# A minibinder for a PqqD family protein

Our target is a PqqD family protein from a Leptospiraceae bacterium: MNQVMQNKAITPETIFKAGQDVSWREVDGQVVCMHLDNGEYFTLNGAAGVVWRSVLDGKNIHETAEQLKETYGIEAERAATDAQNFVRDLLESGLIEPAA

We start from this 73-residue minibinder: MKKYRLTESILLGPDGDSSPEKIKEILKNAKDADIFVIDLKDDDDMTVLAIVKAEIDGKERVFKFLNKLKRVN

Backbone model:
Amino acid sequence: MNQVMQNKAITPETIFKAGQDVSWREVDGQVVCMHLDNGEYFTLNGAAGVVWRSVLDGKNIHETAEQLKETYGIEAERAATDAQNFVRDLLESGLIEPAA
Amino acid sequence: MKKYRLTESILLGPDGDSSPEKIKEILKNAKDADIFVIDLKDDDDMTVLAIVKAEIDGKERVFKFLNKLKRVN
């Protein structure tokens, strides 16, 4: 392959999109996600739901941390850490992927 | 975040063939799904009506599944 940069670092400016073959709906204040090809389902509530909605709205990790800070009144450093952790969980579950 | 794994999938329509092979073929060709939670028992079990749009033989088809799920985390 012609791509030498195999290390795609996730940075505060990274933006994401829904993972391939992921469908989702909001049900009773929660986000329910479904992997169409393997039958895995996830429910996202509270902060995980806020992160999901922010990321799917095209916001990067920094902007998502600002959303957490505003929504929960937490300190900026804590919001940044939480945003990174929630995004990592979503990436590891295949629910989101980098948009580039 | 709570994770659930599919334990049973029952094809409700449009045809009556509920063989595991048929269901797997439909899901592999799925393009989108609407999801309705029917029952969520104590966060351990979830039952979902999934209305799946799949492309079969170049034609979009709609299939309804009753999916039973068990929490795995």
């Amino acid at each position: 392959m012609n791509q030498v940069m195999q290390n795609k670092a996730i940075t505060p400016e990274t933006i994401f999109k829904a993972g391939q073959d992921v469908s989702w709906r909001e049900v009773d204040g929660q986000v329910v996600c479904m992997h169409l090809d393997n039958g895995e389902y996830f429910t996202l509530n509270g902060a995980a739901g806020v992160v999901w909605r922010s990321v799917l709205d095209g916001k990067n990790i920094h902007e998502t941390a600002e959303q957490l800070k505003e929504t929960y009144g937490i300190e900026a450093e804590r919001a940044a850490t939480d945003a990174q952790n929630f995004v990592r969980d979503l990436l590891e579950s295949g629910l989101i992927e980098p948009a580039a | 975040m709570k994770k659930y794994r599919l334990t049973e999938s029952i094809l409700l329509g449009p045809d009556g063939d509920s063989s595991p092979e048929k269901i797997k073929e439909i899901l592999k060709n799925a393009k989108d799904a609407d999801i309705f939670v029917i029952d969520l028992k104590d966060d351990d079990d979830m039952t979902v009506l999934a209305i799946v749009k799949a492309e079969i033989d170049g034609k979009e088809r709609v299939f309804k599944f009753l999916n039973k799920l068990k929490r795995v985390n």

The site lies mainly on the target's strands, from Ser23 to Leu44, with a helix alongside carrying Asp89. The binder's first strand pairs with target residues Gly39 to Thr43, its second runs past Ser23 and Arg25, and side chains from all four strands meet the target's Tyr41.

Every structure and outcome here is a computational estimate, and none has been measured. Each variant puts one binder mutation into the best design so far, which we call the template, and is compared with it.

## Around the target's Ser23 and Tyr41

We begin with Asp32Asn, which leaves the predicted stability of the complex about unchanged. The aspartate hydrogen-bonds to the target's Ser23, while the asparagine only grazes Ser23 and Leu36. That bond seems dispensable, and the template stays as it is.

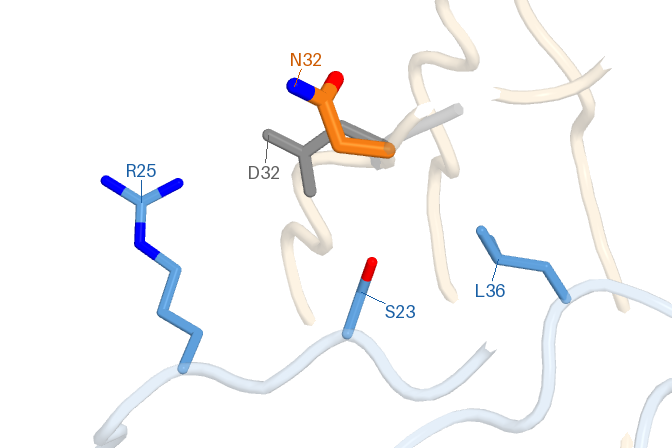
Asp32Asn near the target's Ser23, Arg25 and Leu36, with the old side chain gray, the new one orange and target residues blue. Throughout, dashed lines are the polar contacts of just the one model drawn; the discussion ignores those that don't recur across predictions.

In terms of predicted binding, Asn67Tyr makes the binder inferior to the template. Asn67, on the fourth strand, hydrogen-bonds to the target's Tyr41. With tyrosine there, the complex cannot be placed reliably, so we can only suspect that a rigid ring is too bulky.

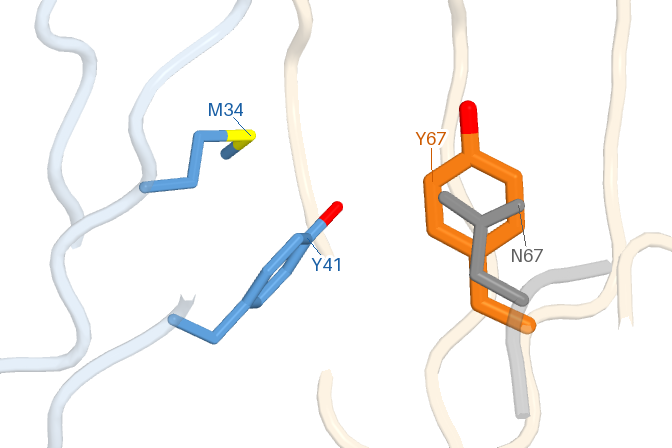
Asn67Tyr with the target's Met34 and Tyr41.

If we make Asn67Gln instead, the binder is expected to bind better. Glutamine keeps the amide and its hydrogen bond to the target's Tyr41, and the extra methylene may let it reach that partner more comfortably. This variant becomes the template.

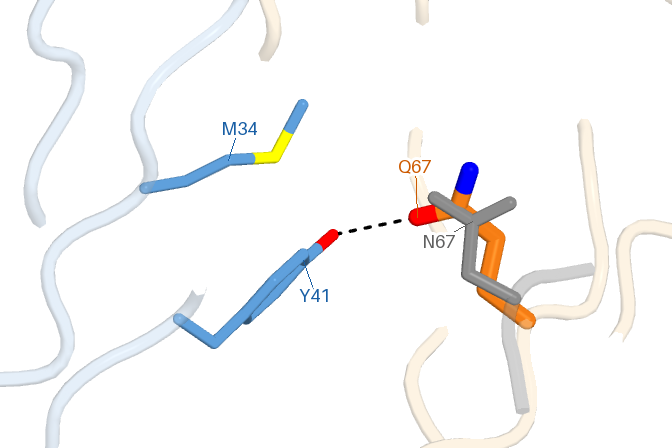
Asn67Gln with the target's Met34 and Tyr41.

Once Ile35Lys is in the sequence, predicted affinity is far lower. Ile35, on the second strand, rests against the target's Met34 and Tyr41. Lysine keeps both contacts and even hydrogen-bonds to Tyr41, though binder Asp32 loses its bond to the target's Ser23. Burying a charge among these largely nonpolar groups probably costs much more than the new bond repays.

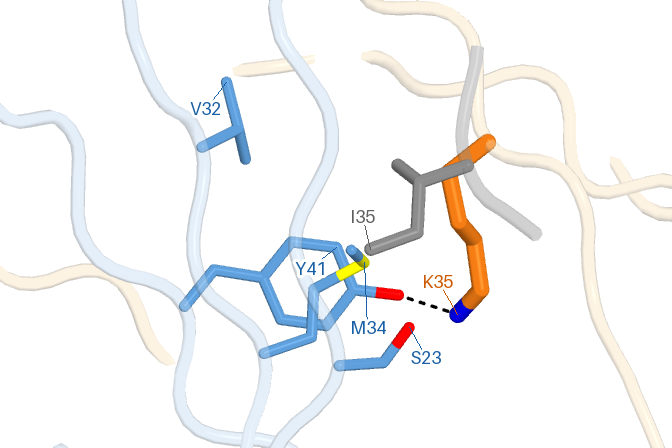
Ile35Lys with the target's Ser23, Val32, Met34 and Tyr41.

When Phe36Ile is modelled next door, the complex is essentially unaffected. Neither side chain keeps a lasting contact with the target, which fits the way neighbours on a strand point to opposite faces. We keep Phe36.

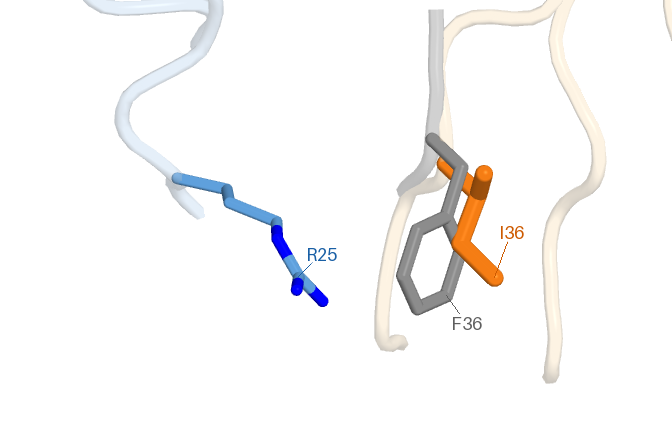
Phe36Ile with the target's Arg25.

## Beside the target's Phe42 and Thr43

At the binder's N-terminus, Met1Phe is predicted to destabilize the complex. Methionine nestles against the target's Phe42, Leu44 and Asp89. Phenylalanine reaches the same residues, while the bond from binder Asp32 to the target's Ser23 disappears. A flexible chain may fit this spot more closely than a flat ring.

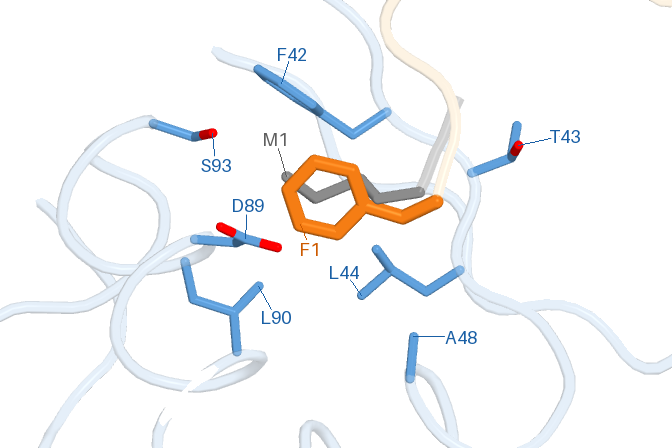
Met1Phe with the target's Phe42, Leu44, Asp89 and surrounding residues.

As a partner for the target, the Met46Lys variant is computed to be inferior to the template. Met46, on the third strand, lies against the target's Tyr41 and Thr43, whereas lysine holds no consistent contact. Its charged tip presumably prefers water, leaving that surface uncovered.

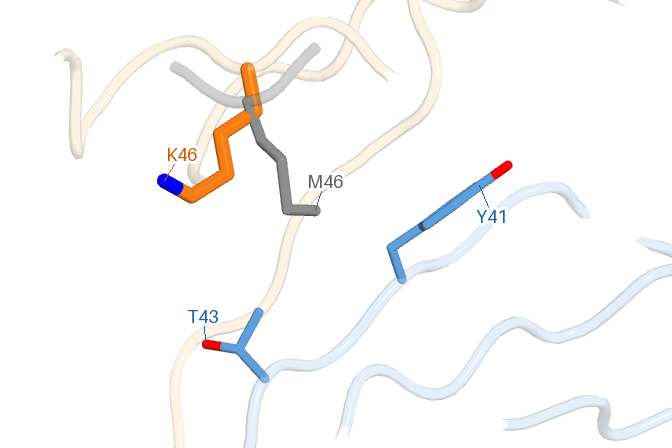
Met46Lys with the target's Tyr41 and Thr43.

If Tyr4Leu is made, we expect the binder to bind worse. Tyr4 forms a backbone hydrogen bond with the target's Tyr41 and leans on Thr43. Leucine preserves the bond and touches Tyr41, Phe42 and Thr43, so the contacts alone don't explain the loss. Perhaps the broad aromatic ring fills the space better.

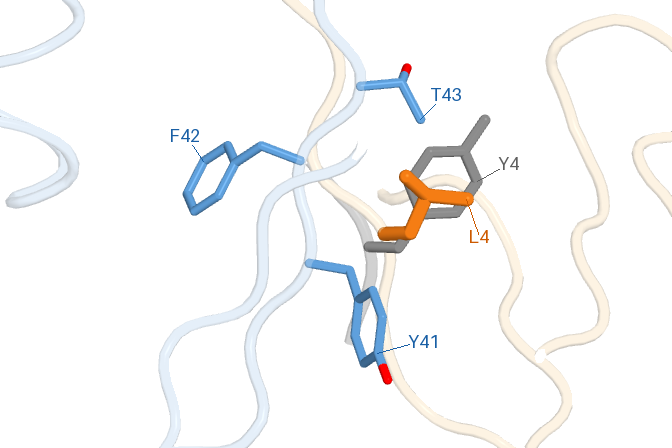
Tyr4Leu with the target's Tyr41, Phe42 and Thr43.

## The target's Gln30 and the surface around Tyr41

With Leu40Gln in the sequence, predicted affinity is higher. The leucine sits in a binder loop without a regular partner, but glutamine hydrogen-bonds to the target's Gln30. Binder Ile35 also shifts its contact from the target's Met34 to Val32. The likely benefit is that an idle hydrophobic residue gives way to a polar one with a partner. We carry Gln40 forward alongside Gln67.

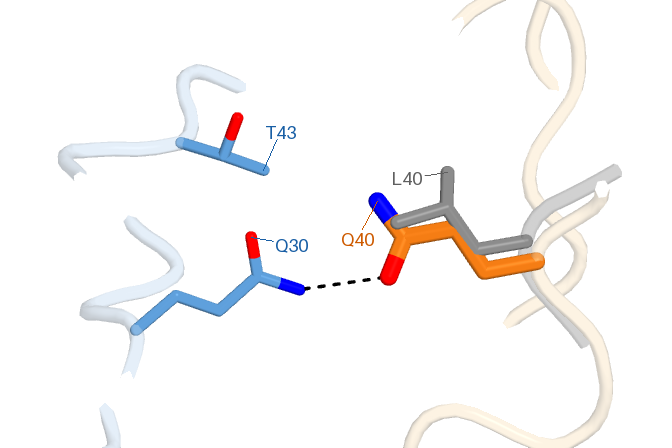
Leu40Gln with the target's Gln30 and Thr43.

When we model Ala50Gly, the complex is strongly destabilized. Ala50, on the third strand, only brushes the target's Tyr41, and glycine loses even that. So small a contact hardly accounts for the drop. Glycine is a poor strand former, and it may loosen the sheet that presents the other side chains.

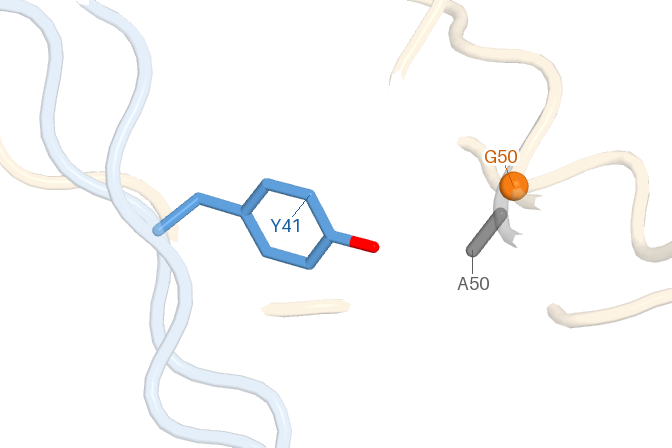
Ala50Gly with the target's Tyr41.

The computed outcome of Tyr4Ala is a much less stable complex. In this template, Tyr4 lies against the target's Tyr41 and Thr43 and bonds to the backbone of Tyr41. With alanine, no trustworthy arrangement of the complex emerges. Taken with the leucine variant, this suggests that the more of this side chain we remove, the more we lose.

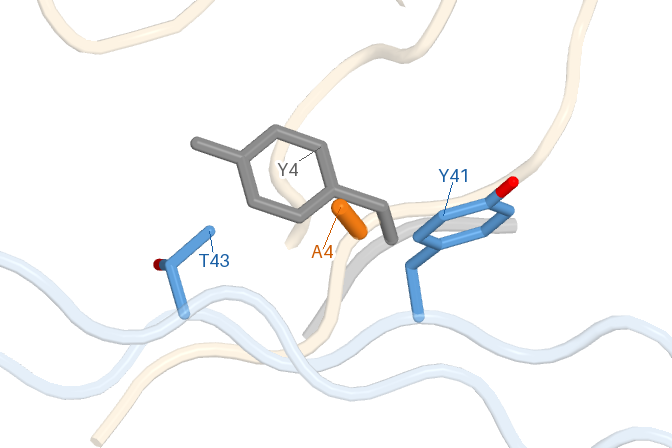
Tyr4Ala with the target's Tyr41 and Thr43.

For binding the target, Ile35Leu presumably makes the binder inferior to the template. Isoleucine contacts the target's Val32 and Tyr41, and leucine adds Arg25 and Met34, so touching more residues is no guarantee of a gain. Both leucine and lysine lack isoleucine's beta branch, which may matter for supporting the strand and fitting this surface.

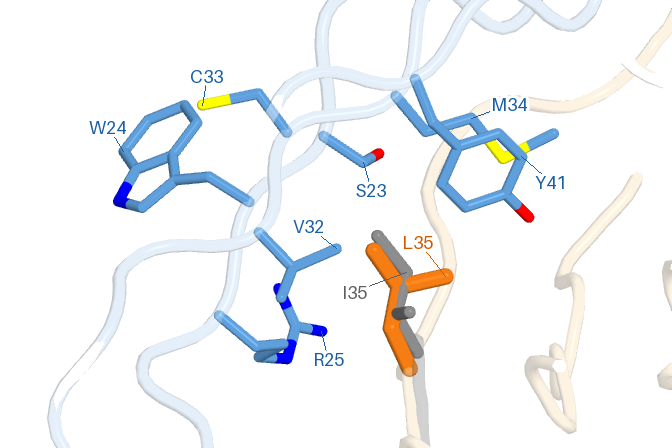
Ile35Leu with the target's Arg25, Val32, Met34, Tyr41 and nearby residues.

## Along the paired strands

If we introduce Lys2His, the binder is predicted to bind about equally well. Both residues make the same backbone hydrogen bond with the target's Thr43, an interaction that needs no particular side chain. Lys2 stays.

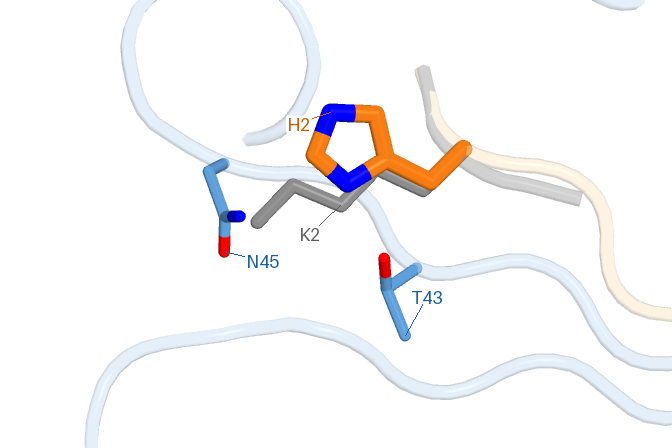
Lys2His with the target's Thr43 and Asn45.

Once Leu6Pro is in place, predicted affinity is far higher. In the template, Leu6 makes only glancing contact with the target's Gly39. Proline settles against that glycine, and binder Arg5 now packs against the target's Glu40. Proline often disrupts strands, but here, at the end of the pairing, its ring may fix the backbone in a suitable shape. This variant is our new template.

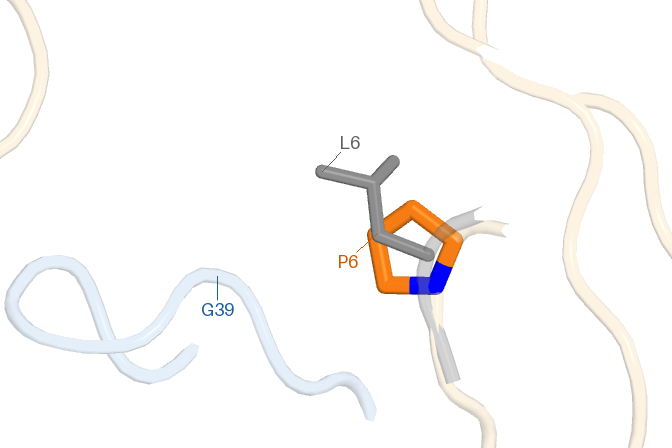
Leu6Pro with the target's Gly39.

When Met1Leu is modelled, the complex is destabilized. Leucine meets the target's Phe42, Leu44 and Asp89 just as methionine does, so the contacts offer no explanation. Since phenylalanine also falls short, the site may prefer methionine's slender, unbranched chain.

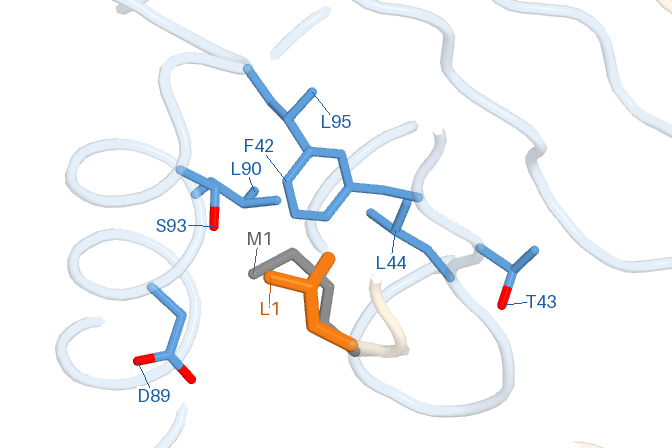
Met1Leu with the target's Phe42, Leu44, Asp89 and surrounding residues.

## The binder's fourth and second strands

Leu69Phe is predicted to destabilize the complex severely. Leu69, on the fourth strand, presses against the target's Tyr41. The phenylalanine variant yields no dependable model of the complex, so its contacts are unknown. As with tyrosine at binder position 67, there may be no room for another ring.

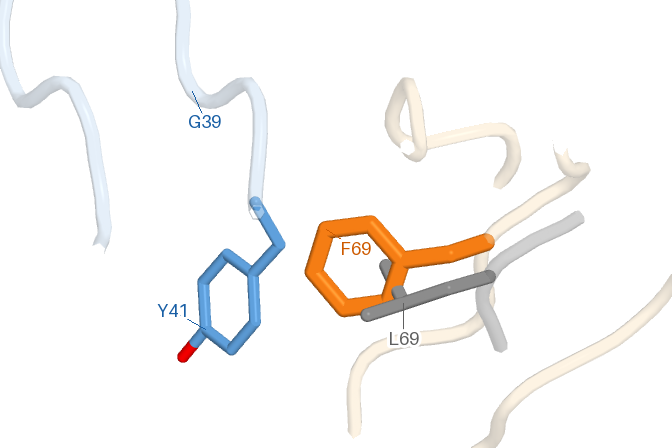
Leu69Phe with the target's Gly39 and Tyr41.

In predicted binding, Ala33Val puts the binder on par with the template. Ala33 makes backbone hydrogen bonds to the target's Ser23 and Arg25. Valine keeps the bond to Arg25 and trades the other for packing against Ser23. Binder Leu27 gains contact with the target's Met34, while binder Ala30 and Asp32 let go of the target's Leu36 and Ser23, respectively. Gains and losses appear to cancel, and we keep Ala33.

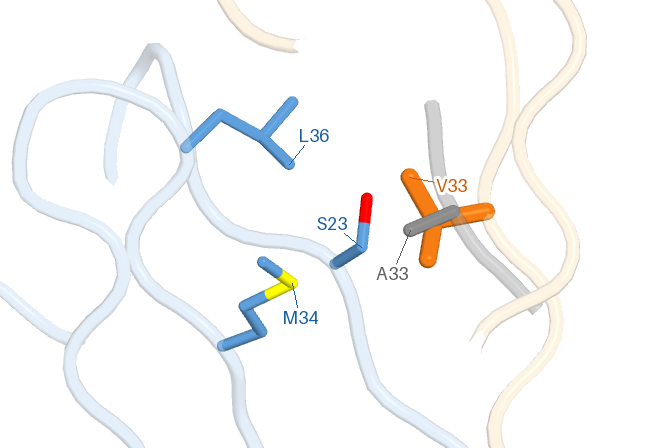
Ala33Val with the target's Ser23, Met34 and Leu36.

## What this target wants

The best design overall carries Leu6Pro + Leu40Gln + Asn67Gln: MKKYRPTESILLGPDGDSSPEKIKEILKNAKDADIFVIDQKDDDDMTVLAIVKAEIDGKERVFKFLQKLKRVN

It is predicted to bind far better than the starting design, and its interface is modelled with confidence.

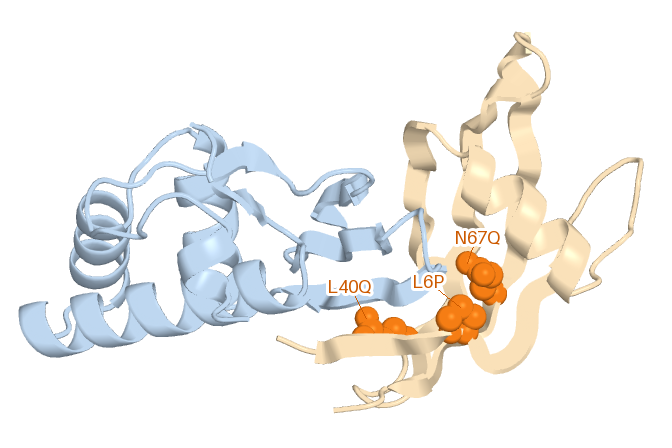
The final complex, with the target pale blue, the binder pale orange and side chains that differ from the start as orange spheres.

The predictions favor a binder that pairs a strand with the target's edge and surrounds the target's Tyr41 with well-fitting side chains. Around Tyr41 and Thr43, they favor the binder's aromatic Tyr4, beta-branched Ile35, nonpolar Met46 and Leu69, and the flexible amide of Gln67. At the ends of the paired strand, they favor binder Met1 against the target's Phe42 and Leu44, and Pro6 against its Gly39. In the binder's loop, Gln40 supplies a polar partner for the target's Gln30.

The final model also has salt bridges from binder Lys3 and Arg5 to the target's Glu40, and from Asp32 and Asp34 to its Arg25, although of these four only Asp32 is varied here. Binder positions 2, 32, 33 and 36 each tolerate the one substitution tried.

The predictions argue against lysine at binder positions 35 and 46, aromatic rings at 67 and 69, a smaller side chain at 4, and glycine at 50. Even the mild swaps to leucine at 1 and 35 lower predicted binding, so this surface appears to ask for the right shape as well as hydrophobicity.